Target, an SMI1/KNR4 family protein from Listeria: MSSYIWKQILHEVEKSLDDTQSCINPPASNSQIYLLEQTLNCSLPGTFKEYLLTFNGQRLVNTYPYTPFLGVHYFLSSKDIIEIWTTMNTLFNREEPLEWIEENKIKSVIWSDKWIPFTDFESQQRLILDLNPGKNGISGQIFLYHSGMDYQEIVADSFEEFSLNILKRLQEKDYATTDHIIRFNDDYI

Starting minibinder: RRFSEIWDEIFSNNPELQRAFREFQAAKEELPRNGGGEGSKEAALAAYRAYKEVMRELFREAR

Folding the sequences together gives this model.
Amino acid sequence: MSSYIWKQILHEVEKSLDDTQSCINPPASNSQIYLLEQTLNCSLPGTFKEYLLTFNGQRLVNTYPYTPFLGVHYFLSSKDIIEIWTTMNTLFNREEPLEWIEENKIKSVIWSDKWIPFTDFESQQRLILDLNPGKNGISGQIFLYHSGMDYQEIVADSFEEFSLNILKRLQEKDYATTDHIIRFNDDYI
Amino acid sequence: RRFSEIWDEIFSNNPELQRAFREFQAAKEELPRNGGGEGSKEAALAAYRAYKEVMRELFREAR
């Protein structure tokens, strides 16, 4: 399912942007997925593993202000996920509490070792695959993490829902192309 | 407006935010080199708290 969705996403992006093939990594190997799960000490959703086996994030190039793809967010490879997660997990105490919460979908903590970043925007924003949600959340939910802020935002109830929403907007042409990236009109990325 | 556009505008216009954010990023980058030793972690947490205070003032007041 996820591999089919992401093959279609990549096809739609290629139709709209130049040089996207040179900006993406080869698919992740099963060995890279195994290393990722062992490092994170968790089992990833099948849909997320299928995604990495289809699209293992972007490759940095020094040709534009943004690496050409979807929005301003840089989609992380399995290697980049490990590096960012390890840094954040080393920096913060596991599940150090925060004082605010209006919604219980996302735990009120500074950081959790079950928050799996899969995008990056200038080290300030990251999309997170959340494998340990708050009381009213859903395991596998997607939220937008804001560095240095207490407020975090639910984006989708699953990685598949997140992926289908992207594909739908691409197919409906509900975007512009500027600065060599696809810009959705009301997106998180 | 997208948050990324708001962030870029505020960041480019605020030298205190630029300094605090860059100091935090630099301190985070040192964590892997030192294996997460106590000195490196303490420096990164101090930089984080300084950055968070600037963020709290700028974004809560911009609300």

The binder's three helices meet a site with hydrophobic target residues L91 and F92 on one side, the F121–Q125 stretch on another, and the H146–D150 segment between them. The binder has 63 residues, so any higher number belongs to the target. Every structure and outcome here is computed, and none is measured.

The first candidate is S4Y+A44W. S4, in helix 1, rests against target F121, while A44, in helix 3, only grazes L91. It ranks far lower than the start and yields no reliable model of the complex. Either bulky ring could be crowding a place suited to a small residue.

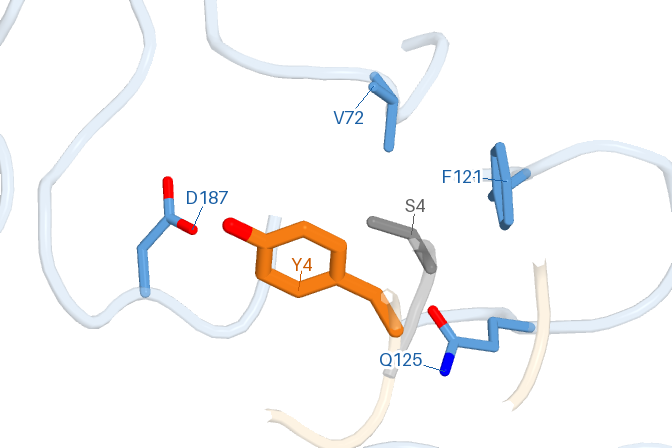
S4Y overlaid on the earlier pose near target F121, Q125 and D187, with the old side chain gray, the new one orange and target residues blue. The close-ups each come from a single predicted structure, whose polar contacts are dashed; the text goes by what most predictions agree on, which may be fewer bonds.

Next comes Q25R+Y51F+F59P. Q25, in helix 2, brushes S123. In helix 3, Y51 lies on S147 and G148 and hydrogen-bonds to the S147 backbone, and F59 covers M149. The calculation strongly disfavors the combination and cannot place it with confidence. Proline is a plausible culprit, since it disrupts helices and here replaces a packing ring.

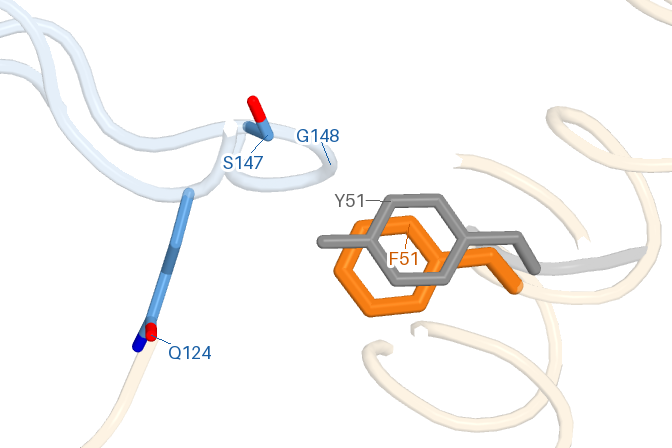
Y51F beside target Q124, S147 and G148.

W7R+F24M replaces two aromatics: W7 in helix 1 contacts F121 and Q124 and hydrogen-bonds to E122, and F24 in helix 2 leans on L91. This candidate is predicted to bind much worse, with no dependable pose. Flexible chains, one of them charged, may be poor stand-ins for those broad rings.

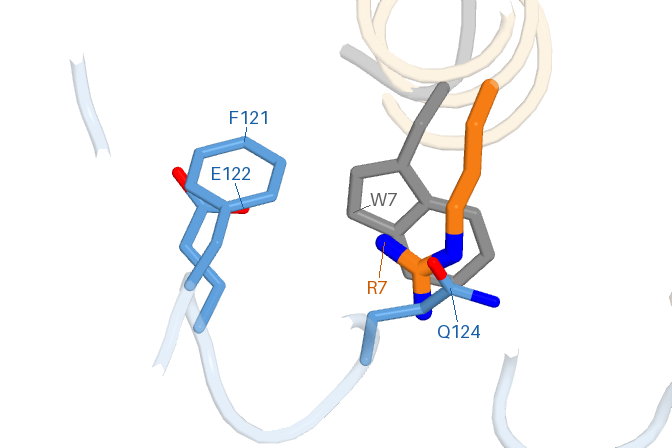
W7R overlaid on the earlier pose near target F121, E122 and Q124.

Q25V+K28S alters the light S123 contact and a helix 2 lysine that lies against L91, close to the similarly charged R126. It ranks lower. V25 still skims S123, S28 only just reaches T87, and the binder shifts, losing contacts at R2, F3 and S4 while gaining others at W7 and F11. Both new residues are weaker helix formers, which may outweigh any relief of charge repulsion.

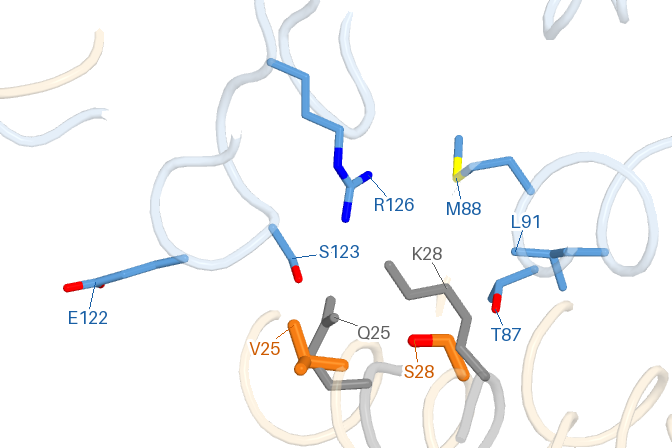
Q25V and K28S near target T87, L91, S123 and R126.

In F3Y+L31Q+K52Q, F3 starts against Q125 and H146, L31 against L91, and K52 against G148, with a salt bridge to D150. The calculation heavily disfavors it and finds no convincing binding mode. Making two hydrophobic contacts more polar while removing a charge pair could explain this.

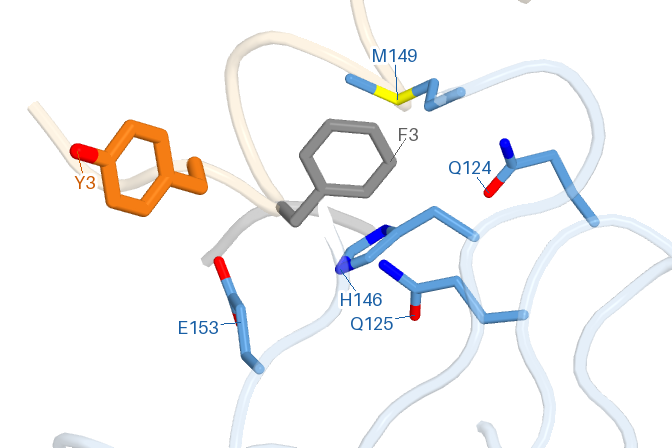
F3Y overlaid on the earlier pose near target Q125, H146 and M149.

R2Q+F3Y+K52T revisits two of those positions and adds R2, which hydrogen-bonds to the F184 backbone near the positive R183. Affinity is expected to fall sharply, and the placement is again uncertain. F3Y and loss of K52 are common to both candidates, so suspicion falls on them without separating them.

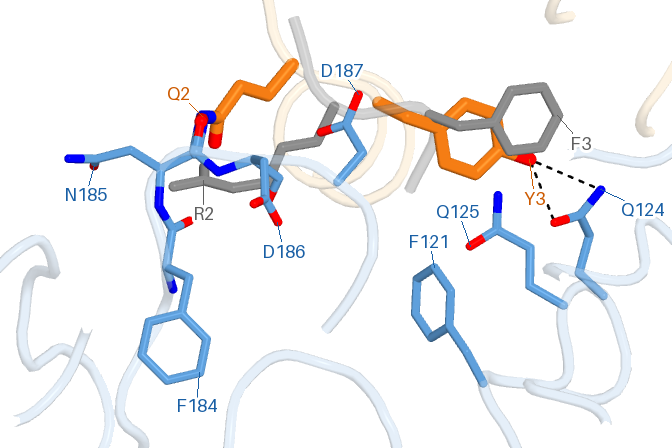
R2Q and F3Y near target Q125, F184 and D187.

I10M+Y48F pairs a helix 1 position lacking stable target contact with a helix 3 tyrosine seated on F92 and G148. It ranks higher and becomes the best design so far. F48 keeps both contacts, and M10 stays off the target. The largely nonpolar seat may prefer a ring without a hydroxyl, though M10 could contribute indirectly.

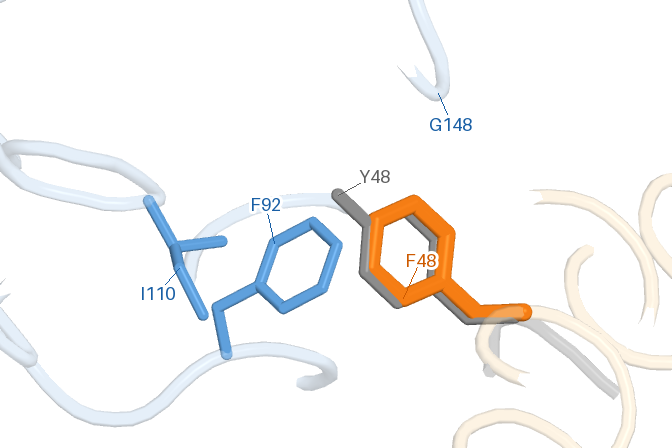
Y48F among target F92, I110 and G148.

On that background, L45E+F48L changes the new phenylalanine and a helix 3 leucine that covers L91 and F92. The prediction is much worse binding, without a trustworthy pose. Probably the hydrophobic patch tolerates a carboxylate badly, and leucine may fill less of it than phenylalanine.

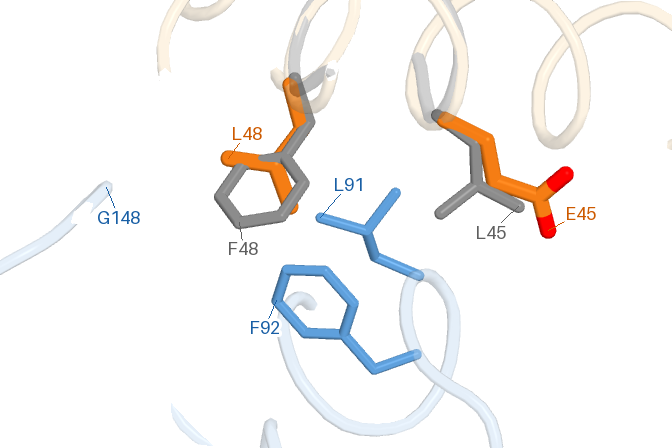
L45E and F48L overlaid on the earlier pose near target L91, F92 and G148.

W7Y+D8N+M55V involves the tryptophan on F121 and Q124, an aspartate near the acidic E122, and a helix 3 methionine on G148 and M149. The calculation favors it, and all three substitutions are carried forward. The binder repositions, with Y7 hydrogen-bonding to the backbones of Q124 and S147 and nestling against Q125, H146, S147 and M149. N8 hydrogen-bonds to Q125, V55 retains the methionine's partners, F3 reaches Y151 and Q152, and K52 gains a bond to the G148 backbone. The new hydrogen bonds and lost repulsion plausibly help together.

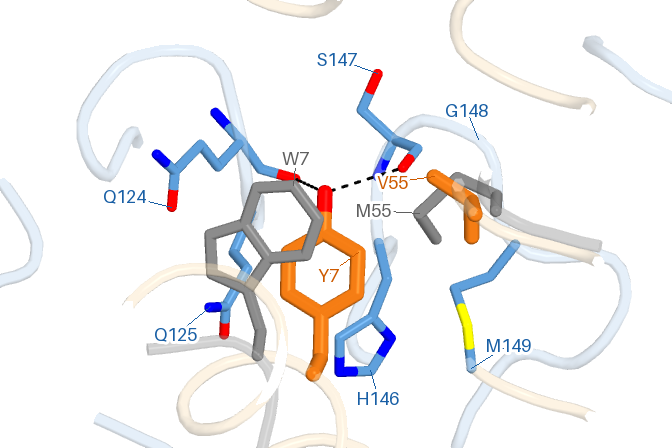
W7Y and M55V near target Q124, Q125 and H146–M149, with the old binder overlaid on the new pose.

Q25R+A44I+V55M alters Q25, now hydrogen-bonded to S123, enlarges A44 at the edge of L91, and restores methionine over G148 and M149. It ranks far below the best design so far. R25 bonds to the E122 backbone and I44 meets L91, but L31 loses L91 and F48 loses G148. The added bulk may push these neighbors out of place.

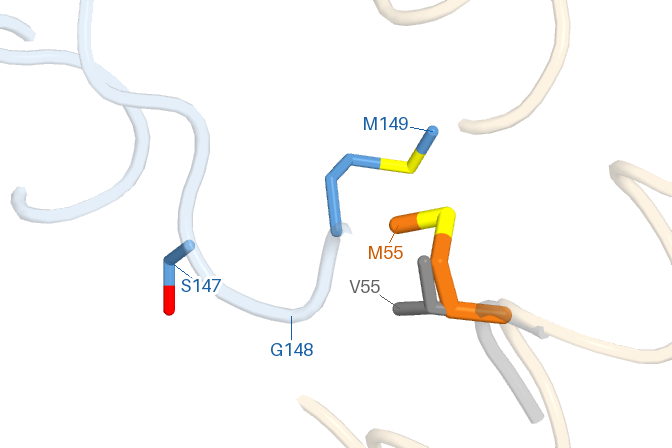
V55M beside target S147, G148 and M149.

L31Y+F48L changes the helix 2 leucine on L91 and the ring now spanning F92, I110 and G148. A large reduction in affinity is expected. Y31 keeps L91 and bonds to the T90 backbone, but L48 reaches only F92, and Y7 loses its Q124 backbone bond and Q125 contact. Both F48L candidates fit the idea that leucine is too small here.

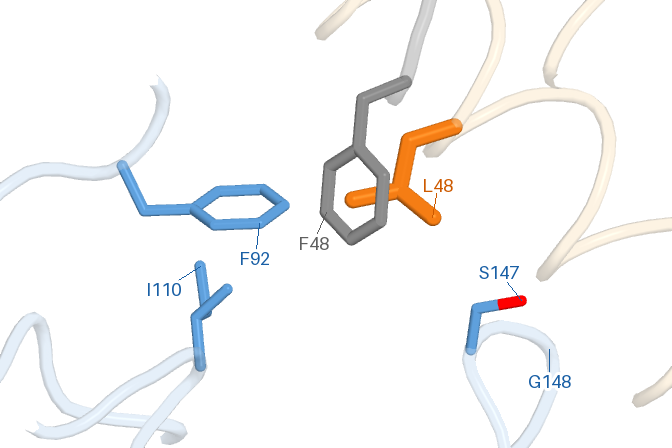
F48L among target F92, I110 and G148.

With F21H+Y51F, the residues in question are F21, in helix 2 against S123 and Q124, and Y51, bonded to the S147 backbone. The ranking is essentially unchanged, and neither substitution is kept. H21 bonds to the S123 backbone and stays on Q124, F51 still covers S147 and G148, and Y7 loses its Q124 backbone bond. The Y51 hydroxyl seems dispensable, unless H21 compensates for it.

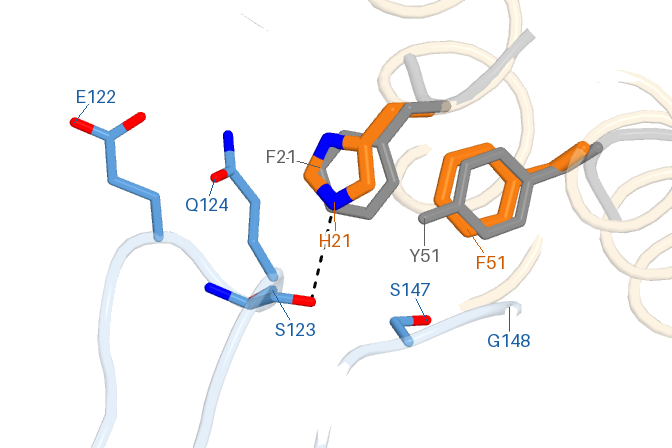
F21H and Y51F near target S123, Q124, S147 and G148.

R2H+K41E takes on two basic residues. R2, ahead of helix 1, now lies on Y188 and forms a salt bridge with E153; K41, in helix 3, touches L91 and hydrogen-bonds to N93. This pair is predicted to bind worse. H2 makes only a hydrogen bond where the salt bridge was, E41 moves to T90, and the Q25–S123 and L31–L91 contacts disappear. A new R49–E96 salt bridge apparently cannot make up the difference.

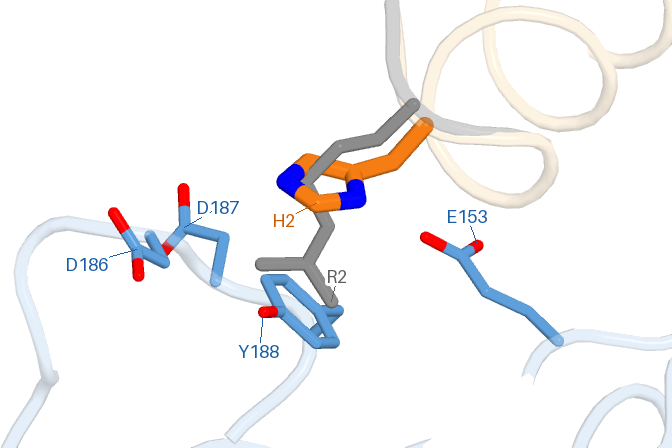
R2H beside target E153, D187 and Y188.

Y7F+K28D+F48A removes the hydroxyl from Y7, which bonds to two backbone sites, reverses the charge of K28 on T87 and L91, and strips the ring off F92, I110 and G148. The calculation strongly disfavors it, leaving the pose unresolved. Weakening two anchors at once likely overwhelms any attraction between D28 and R126.

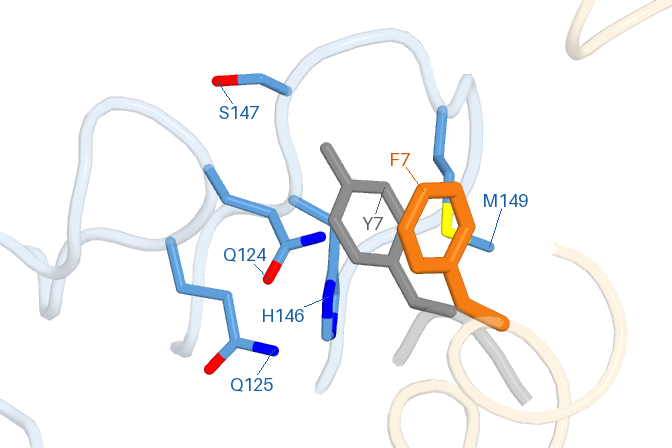
Y7F among target Q124, Q125, H146, S147 and M149.

In S4L+Q25T+K52N, S4 lightly borders several residues, including Q125, H146 and E153, and Q25 bonds to S123. K52 holds the G148 and M149 backbones as well as D150. The candidate ranks much lower and has no credible docked structure. Asparagine lacks lysine's reach and charge, and leucine may be too large for position 4.

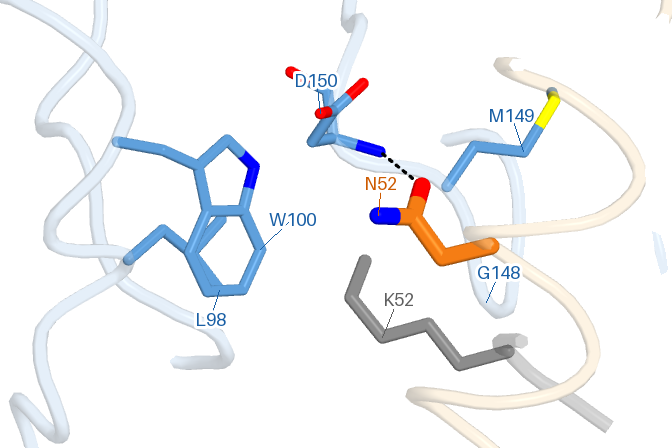
K52N near target G148, M149 and D150.

F3L+P32A+K41R changes the ring lying on M149, Y151, Q152 and E153, a helix 2 proline with no persistent contact, and the lysine at L91 and N93. It is expected to enhance affinity and becomes the best design so far. L3 keeps those partners and adds H146, while A32 grazes T87. R41 retains N93 and bonds to the T90 and L91 backbones, and L31 gains T90. Arginine's extra donors, a snug leucine and a more regular helix could each contribute.

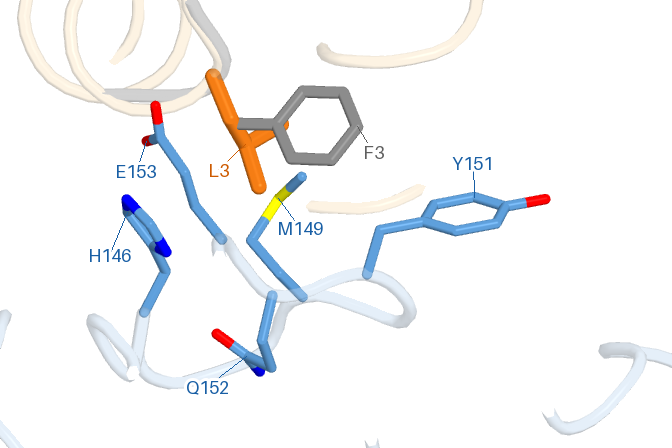
F3L among target H146, M149, Y151, Q152 and E153.

F11D+Q25H replaces a helix 1 ring on Q124 and the glutamine bonded to S123. The calculation disfavors it. D11 has no lasting contact, H25 only brushes S123, the R2–E153 salt bridge goes, and Y7 loses its Q124 backbone bond and Q125 contact. F11 may help brace the arrangement around Y7, although the lost S123 bond could matter too.

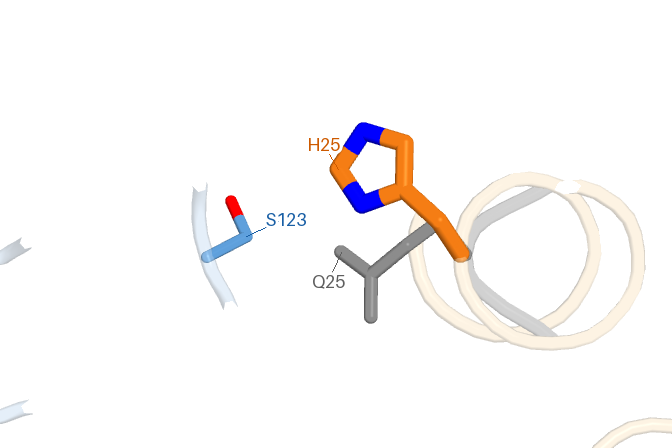
Q25H beside target S123.

K28A+L31M shortens the lysine lying on T87 near R126 and swaps the leucine on T90 and L91. Predicted binding stays about level, so the pair is not adopted. A28 hardly reaches T87, while M31 spans T87, T90 and L91. Methionine may take over the packing that lysine gives up.

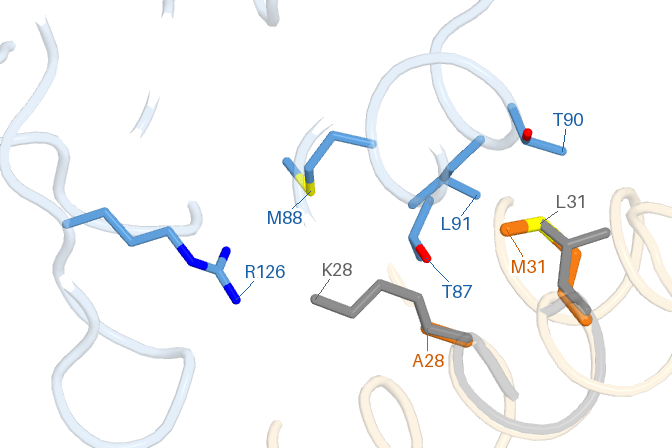
K28A and L31M near target T87, T90, L91 and R126.

The best design overall carries F3L+W7Y+D8N+I10M+P32A+K41R+Y48F+M55V. It ranks far above the start, and its interface is modelled with confidence.

Final sequence: RRLSEIYNEMFSNNPELQRAFREFQAAKEELARNGGGEGSREAALAAFRAYKEVVRELFREAR

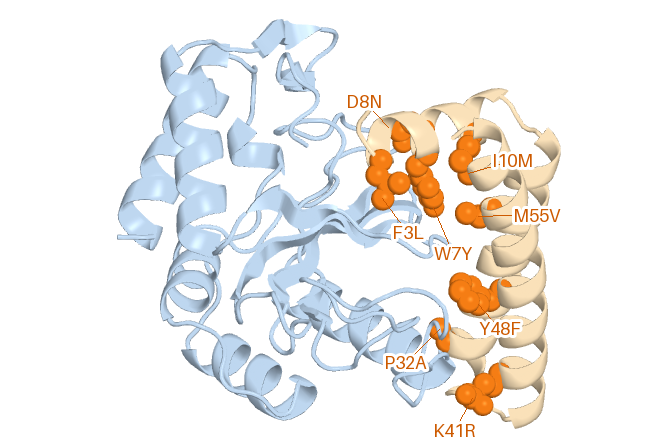
The final complex, with the target pale blue, the binder pale orange and side chains that differ from the start as orange spheres.

The predictions favor a binder that combines hydrophobic cover with hydrogen bonds to this target's backbone, though the substitutions came in groups and individual roles remain inferences. The L91, F92 and I110 patch suits nonpolar residues at binder positions 24, 31 and 45 and phenylalanine at 48, with R41 bonding along its rim. Between target Q124 and S147, the favored residue is tyrosine at 7, supported by N8 and F11, with Q25 on S123. Target G148 and M149 are covered by L3, a ring at 51, a compact V55 and F59. The acidic D150 and E153 suit long positive side chains, K52 and R56 for the former and R2 for the latter.

The calculations argue against bulk at binder positions 4 and 44, acids at 11, 41 and 45, a smaller residue at 48, shortening K52, and proline in helix 3. Positions 21, 28 and 51 appear more forgiving, as does methionine at 31.